# An antibody Fv modeled against the FtsH protease

Target sequence: MASESNGRKVDYSTFLQEVNNDQVREARINGREINVTKKDSNRYTTYIPVQDPKLLDNLLTKNVKVVGEPPEEPLEHHHHHH

Starting Fv sequence: VH: QVQLQQSRAELARPGASVKMSCKASGYTSTGNAIQWVKQRPGQALEWIGYIKAGDGKTKNNQKFKDKATLTADKSSSTAYMQLSSLTSDDSAVYYCARWEDYNAYWGQGTTLTVSS VL: DIVLTQSPAILSVTPGDSVSLSCRASQSVRKQLHWYQQRSHESPRLLITYATNLASGIPSRFSGNGSGTDFTLNINSVETEDFGMYFCQQNEDLPVTFGGGTKLEIK

Here is the predicted structure of the unmutated complex.
Amino acid sequence: MASESNGRKVDYSTFLQEVNNDQVREARINGREINVTKKDSNRYTTYIPVQDPKLLDNLLTKNVKVVGEPPEEPLEHHHHHH
Amino acid sequence: QVQLQQSRAELARPGASVKMSCKASGYTSTGNAIQWVKQRPGQALEWIGYIKAGDGKTKNNQKFKDKATLTADKSSSTAYMQLSSLTSDDSAVYYCARWEDYNAYWGQGTTLTVSS
Amino acid sequence: DIVLTQSPAILSVTPGDSVSLSCRASQSVRKQLHWYQQRSHESPRLLITYATNLASGIPSRFSGNGSGTDFTLNINSVETEDFGMYFCQQNEDLPVTFGGGTKLEIK
């Protein structure tokens, strides 16, 4: 299992560069995690390392589709360790 | 080195369906999308849509919504395109592709001939 | 859908000539415009990405310029291997669309 599911991790600074270069189509934000879809249709994940108050304005100015994802409630019922 | 190997040429009758394949080899990532493109002789290429290898999610050109169905088998690194209700307008070369920032990888193409 | 219009349709040249091929978009695609070469019976080959950036492994006699709606592919000193079809692609908006192509042929 050597794959990175959704799983390619990209530095936040690289993500910001790609936004500025109009290479990002969609950003799905779940807390500190951003799931990014590029205009070549490829995906990666990046993380916001510190609070970035300009992020949303920058994304919207660059016509990035921004989607908020609420925290998932675990679909856990009580599993034993089976 | 990424390679995309497509299934062999198809001959079909009007009204039938065909399913063609695109197998990726070399370094692949579950975040990569496999694109499908139609080329008729003397006409511009047409984008059909893409499928993401890792989760099977698709995005389709509305023009092909009822014509092409994209699926994938993650375990074999193979994407599939099924074309339904074939007509002579579906006769074309079909490419799969993987597009990146500074590289593009294209399959060799699958020729479909729909004979009346 | 964004329409890409290429001109000329056919360009007949002698090896050594320098040429410019045009691609015009029906609305702005910013810099999300890419150029491909396709020889007879071959798959497309990426030449230029993001309007101006040379793709990996492509000779420097190829260059691109433009942004917005007007784009140009330049081939400085055409070589015999350069004859074939050239088309542009935009991916600013879905659906992805392609130009109708310019055929570069030997005079």

The target came from FtsH, an ATP-dependent zinc metalloprotease of Enterobacteriaceae. The site was polar and highly charged, centered on the stretches from Asn21 to Arg25 and from Lys38 to Arg43, with the N-terminal segment and Lys62 at its edges. All structures here were computed, so every effect on binding is a prediction and not a measurement.

Antibody residues are labeled HC (heavy chain) or LC (light chain) and numbered sequentially along each chain; residues without a label belong to the target. Each variant was compared with the parent sequence, the best design up to that point, and replaced it only if it ranked higher.

## CDR-L3 at Arg25

With LC Leu94Arg, predicted affinity fell sharply. The leucine had packed against Arg25, and the variant could not be placed reliably on the target. Arginine would bring a positive charge to a residue that already carries one, although repulsion may not have been the whole cause.

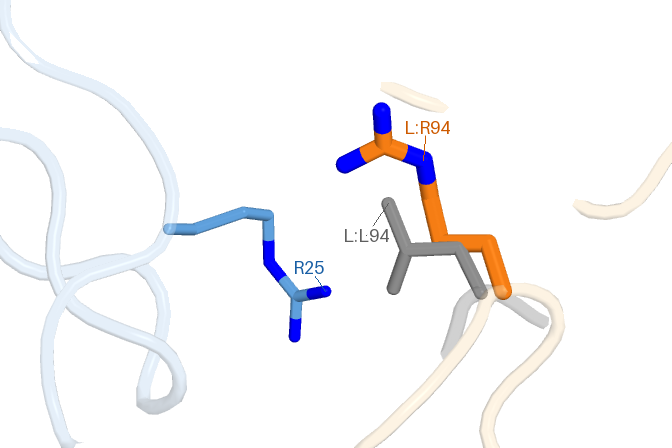
LC Leu94Arg is overlaid on the parent pose near Arg25, with the old side chain gray, the new one orange and the target blue. In every panel, a dashed line is a polar contact in that particular model; the description keeps to bonds found in a majority of the models.

LC Leu94Ile was also a much poorer predicted binder, with no dependable pose. Isoleucine matches leucine in size and hydrophobicity but branches closer to the backbone. Taken together, the two mutations suggested that packing on Arg25 depended on the particular shape of leucine.

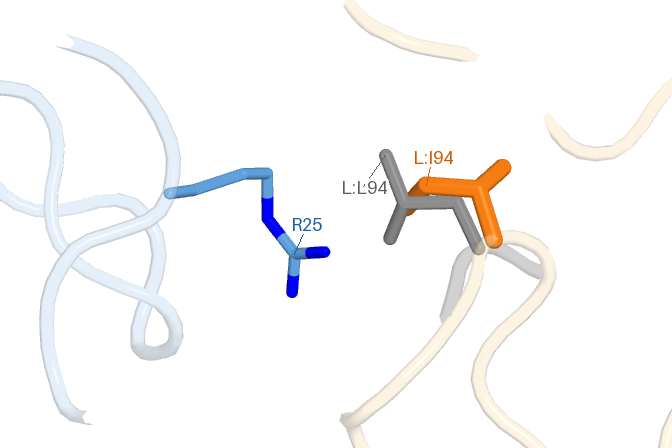
LC Leu94Ile is overlaid on the parent pose beside Arg25.

## The flanks at Arg43, Asp22 and Arg25

For HC Gly31Asp, predicted affinity was lower. The aspartate kept the glycine's backbone-to-backbone hydrogen bond with Arg43, added a salt bridge to that residue and hydrogen-bonded to the backbone of Arg8. These gains did not explain the result. Possibly the loop needed glycine's flexibility, or the charged group was costly to strip of water.

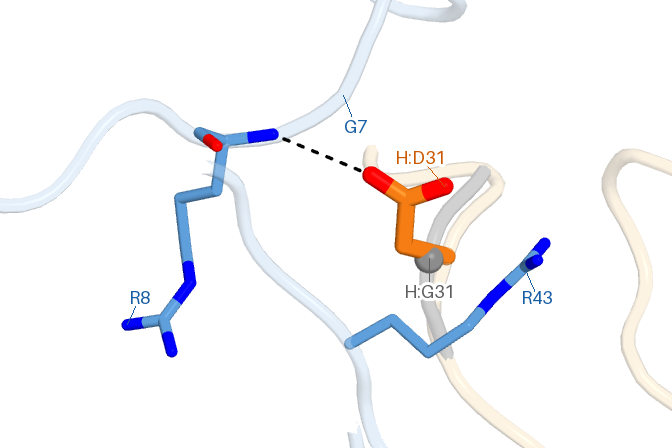
HC Gly31Asp is shown with Gly7, Arg8 and Arg43.

HC Gly31His/Asn32Gln/Asp55Tyr was far inferior by the score. In the parent, HC Gly31 had bonded to the Arg43 backbone, HC Asn32 to Asn42, and HC Asp55 had formed a salt bridge with Arg43. The variant enlarged all three residues and removed the negative charge; its pose was uncertain, and no single mutation could be blamed.

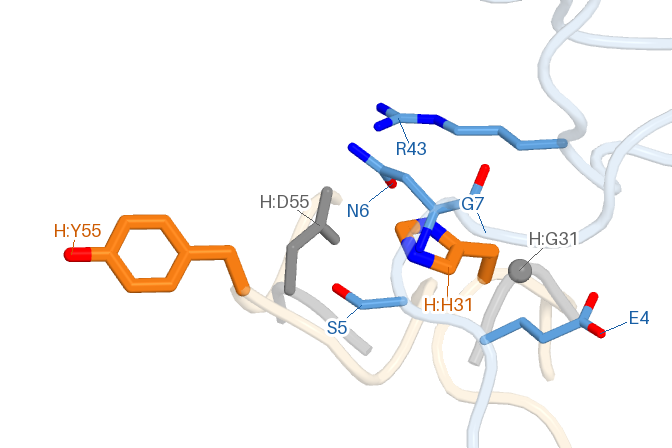
HC Asp55Tyr and HC Gly31His are overlaid on the parent pose near Glu4 to Gly7 and Arg43.

LC Arg30Ala made a much poorer predicted binder. The arginine had packed on Asp22, formed a salt bridge with it and hydrogen-bonded to the Lys62 backbone. Alanine offers neither the reach nor the charge, and no convincing complex emerged. Those contacts apparently outweighed the cost of lying near the positive Lys39.

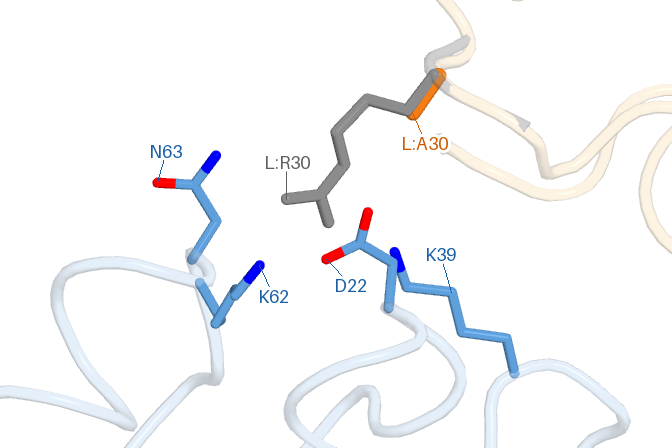
LC Arg30Ala is overlaid on the parent pose with Asp22, Lys39, Lys62 and Asn63.

Predicted affinity fell steeply with LC Asp93Phe. The aspartate had only grazed Arg25 and the variant's pose was unreliable, so contacts offered little explanation. The aspartate may have shaped CDR-L3 or supplied useful negative charge near that arginine.

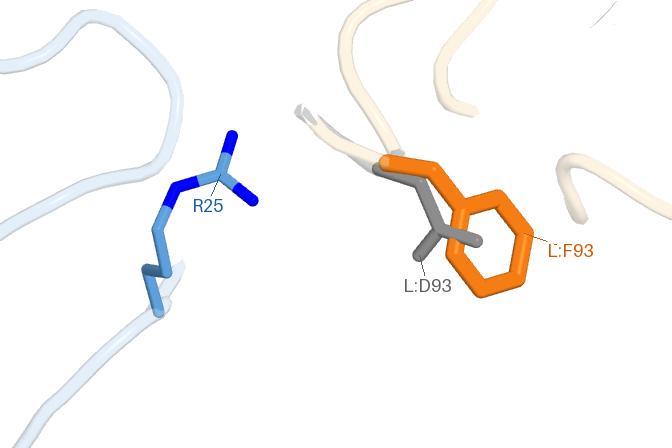
LC Asp93Phe is overlaid on the parent pose beside Arg25.

## The center, from Lys39 to Asn42

HC Trp99Asn was far inferior by the score and gave no trustworthy pose. The tryptophan had hydrogen-bonded to Asn42 through its backbone, which asparagine could in principle also do. The large ring therefore probably served another purpose, such as supporting CDR-H3.

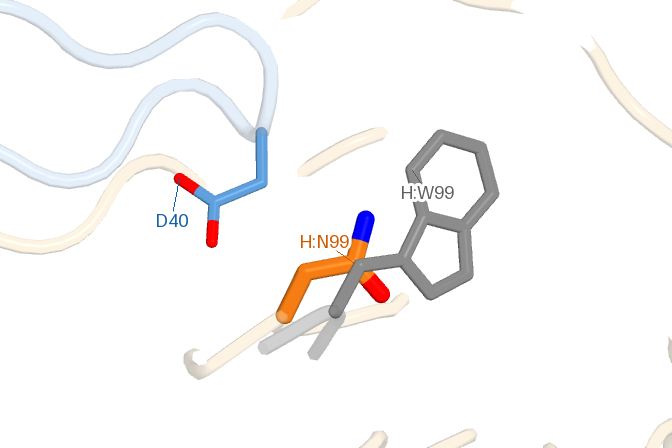
HC Trp99Asn is shown near Asp40.

With HC Gln35Asn, predicted affinity was much lower. The glutamine had hydrogen-bonded to Ser41 and the backbone of Asp40, whereas the variant found no well-defined position. Asparagine carries the same amide on a chain one carbon shorter, and it plausibly could not reach these partners.

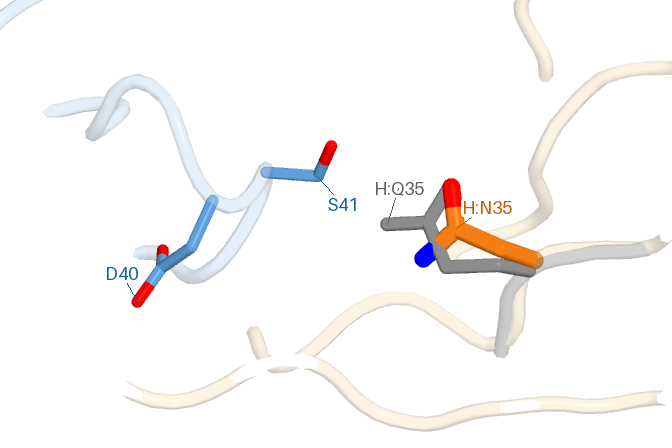
HC Gln35Asn is overlaid on the parent pose with Asp40 and Ser41.

HC Tyr50His/Glu100Gly with LC Glu92Asp was a far poorer predicted binder. HC Tyr50 had packed on Ser41, HC Glu100 had brushed Asp40 and Asn42, and LC Glu92 had made a salt bridge with Lys39 while its backbone bonded to Arg25. Each replacement was smaller and might have loosened the fit, but the pose was uncertain and their effects could not be separated.

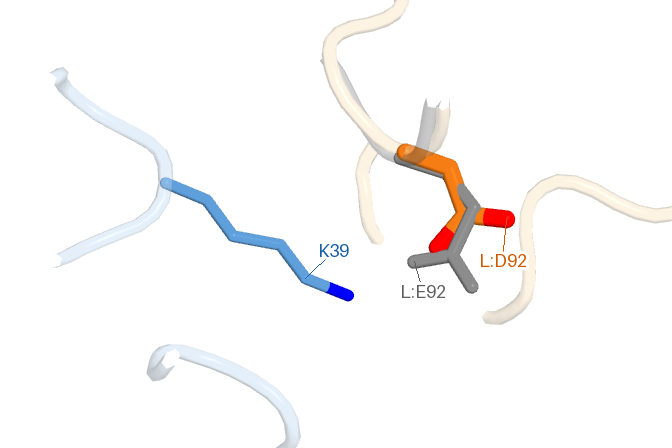
LC Glu92Asp is overlaid on the parent pose beside Lys39.

## Around Asp22 and Gln23

With LC Tyr50Arg, predicted affinity rose, and this variant became the parent sequence. Arginine packed on Gln23 as tyrosine had. Elsewhere, HC Asp101 gained a hydrogen bond to Gln23, and like-charge pairings eased between HC Lys57 and Arg43 and between LC Arg30 and Lys39, although LC Arg30 lost its bond to Lys62. A flexible, positive side chain may have suited this polar patch beside Asp22 and allowed the interface to settle differently.

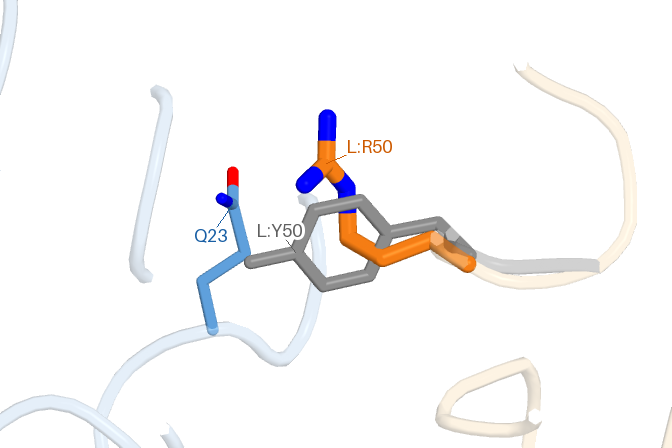
LC Tyr50Arg is shown against Gln23.

For HC Thr30Ile/Glu100Asn with LC Arg30Asn, predicted affinity was far lower, and the pose was doubtful. HC Thr30 had hydrogen-bonded to the Gly7 backbone, while HC Glu100 made only marginal contact. Asparagine could not replace the salt bridge from LC Arg30 to Asp22. That was a likely contributor given the alanine result, though it was not isolated here.

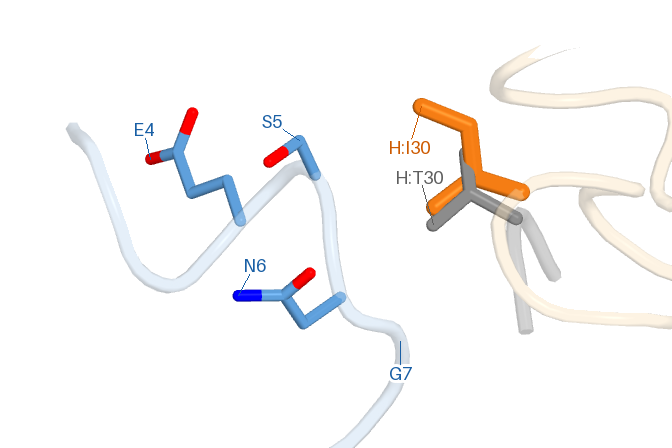
HC Thr30Ile is overlaid on the parent pose near Glu4 to Gly7.

LC Arg30Asp was much inferior by the score and could not be positioned with confidence. It put a short acid where a long base had packed and paired with Asp22. Repulsion may have added to the damage, but neutral alanine had also fared badly, so losing the arginine was the simpler explanation.

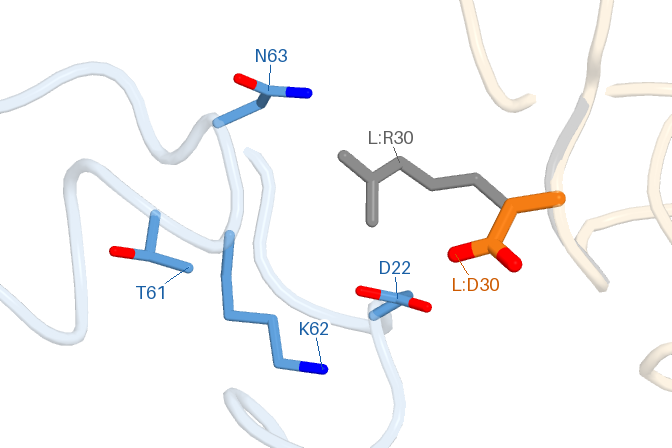
LC Arg30Asp is overlaid on the parent pose with Asp22, Thr61, Lys62 and Asn63.

## Around Asn42 and Arg43, and the light-chain loops

HC Lys52Ile was a better predicted binder and was carried forward. Lysine had packed on Arg43 while holding a like charge close to it; isoleucine kept the packing without the charge, which probably explained the gain. HC Thr30 also came to pack on Glu4. HC Asp101 lost both its salt bridge to Lys38 and its proximity to the acidic Glu18 and Asp40, while the like-charge pairings of HC Lys57 and LC Arg30 returned.

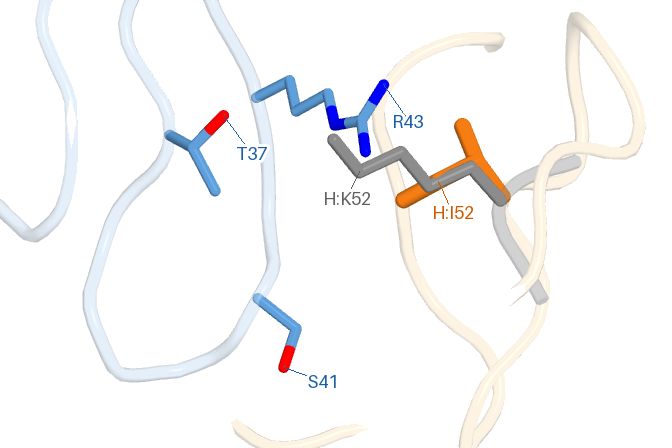
HC Lys52Ile is shown with Thr37, Ser41 and Arg43.

Predicted affinity fell a long way with HC Asn32Trp. In this parent the asparagine made only slight contact with Asn42, so there was little direct bonding to lose. The variant had no reliable pose, perhaps because the bulky ring crowded the neighboring loop residues or the target.

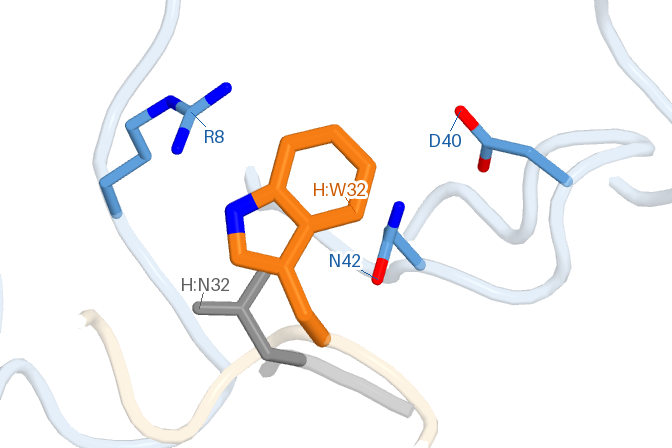
HC Asn32Trp is overlaid on the parent pose with Arg8, Asp40 and Asn42.

LC Asp93Ser was a much poorer predicted binder, again without a credible pose. The aspartate's glancing contact with Arg25 hardly accounted for this. Since small, polar serine and large, nonpolar phenylalanine both did badly, the carboxylate itself seemed to matter, for either its charge or the loop's conformation.

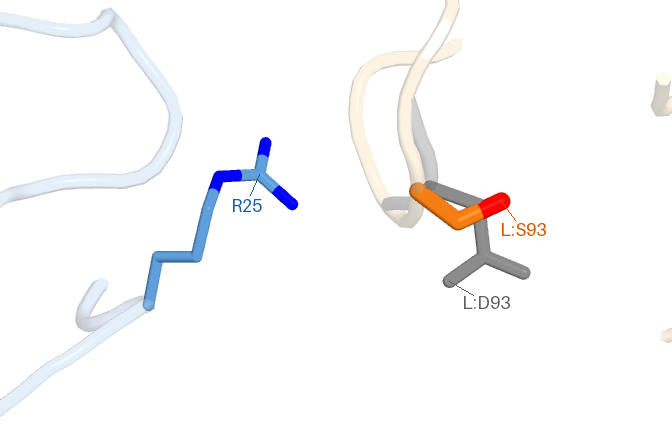
LC Asp93Ser is overlaid on the parent pose beside Arg25.

HC Tyr27Phe/Lys57His with LC Gln32Asn was superior by the score and became the parent sequence. HC Lys57 had held a like charge near Arg43, whereas the largely neutral histidine packed on that arginine and hydrogen-bonded to it. HC Phe27 made no consistent contact, where tyrosine had grazed Ala2. LC Asn32 kept the glutamine's bond to the Asp22 backbone but lost its bond to Asn21 and its packing on Asp22 and Lys39.

Elsewhere, HC Asp101 regained its Lys38 salt bridge and its acidic neighbors, and HC Thr30 let go of Glu4. The histidine offered the most plausible reason for the gain, but none of the three mutations was tested alone.

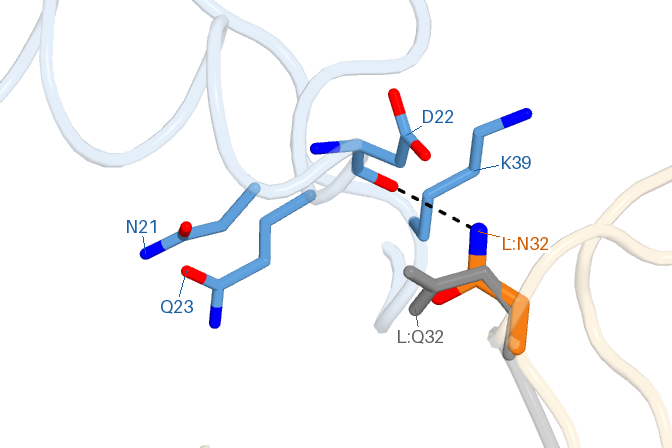
LC Gln32Asn is shown with Asn21, Asp22, Gln23 and Lys39.

With HC Ile34Met, predicted affinity was essentially unchanged, and the parent was retained. Neither residue touched the target consistently, and the only contact lost was the packing of LC Arg30 on Asn63. The position appeared to tolerate this exchange of hydrophobic side chains.

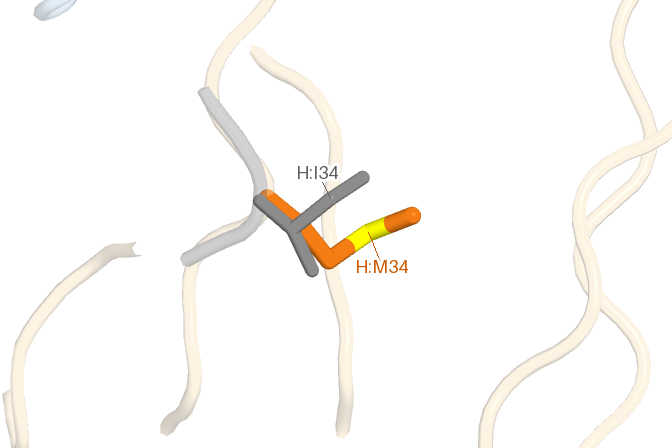
HC Ile34Met is shown with no target residue close enough to draw.

For HC Gly31Arg/Ile52Lys/Glu100Asp, predicted affinity was far lower. HC Arg31 bonded to the Asn6 backbone in place of the glycine's bond with Arg43. HC Lys52 still packed on Arg43 but restored a positive charge, and HC Asp100 remained marginal. HC Asn32, HC Trp99 and HC Asp101 gained contacts with Asn42 or Asp40, but HC Thr30 lost Gly7, HC Ala33 lost Ser41 and HC Gln35 lost Asp40. Earlier single mutations cast suspicion on HC positions 31 and 52, though their shares remained unknown.

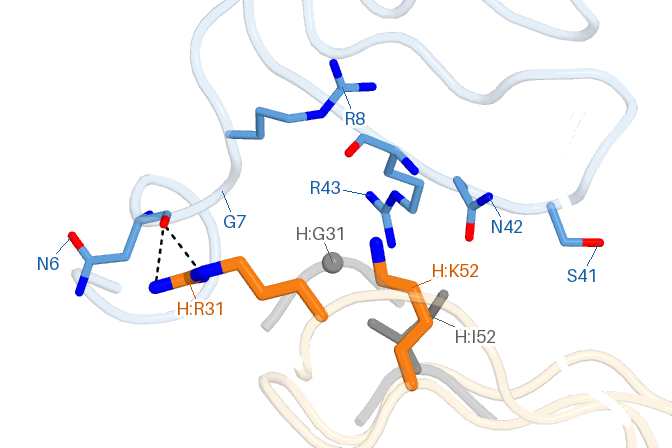
HC Gly31Arg and HC Ile52Lys are shown near Asn6 to Arg8 and Ser41 to Arg43, with the parent overlaid on the new pose.

## What the FtsH surface asks of a binder

The best design combined HC Tyr27Phe/Lys52Ile/Lys57His with LC Gln32Asn/Tyr50Arg. It was a far better predicted binder than the starting Fv, and its interface was modeled with confidence.

Final Fv sequence: VH: QVQLQQSRAELARPGASVKMSCKASGFTSTGNAIQWVKQRPGQALEWIGYIIAGDGHTKNNQKFKDKATLTADKSSSTAYMQLSSLTSDDSAVYYCARWEDYNAYWGQGTTLTVSS VL: DIVLTQSPAILSVTPGDSVSLSCRASQSVRKNLHWYQQRSHESPRLLITRATNLASGIPSRFSGNGSGTDFTLNINSVETEDFGMYFCQQNEDLPVTFGGGTKLEIK

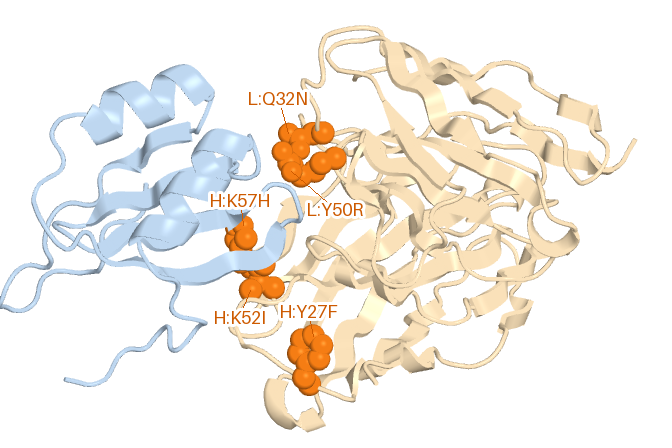
The final complex shows the target in pale blue, the binder in pale orange and the mutated side chains as orange spheres.

Around Arg43, the predictions favored an acid at HC Asp55, neutral packing from HC Ile52 and, less certainly, HC His57. Glycine was preferred at HC position 31, bonding through its backbone. In the center, they favored the reach of HC Gln35 toward Asp40 and Ser41 and the bulk of HC Trp99, with HC Ala33 and HC Tyr50 packing on Ser41.

On the light chain, they favored long, positive side chains at LC Arg30, paired with Asp22, and LC Arg50, which finally lay against Asn21 and Gln23. LC Asn91 and the acidic LC Glu92 held Lys39 and Arg25, supported by aspartate at LC position 93 and leucine at LC position 94.

The predictions argued against lysine beside Arg43, added bulk at HC positions 31 and 32, and loss of LC Arg30. They also discouraged assuming that a similar residue would do, since both HC Gln35Asn and LC Leu94Ile carried large predicted penalties.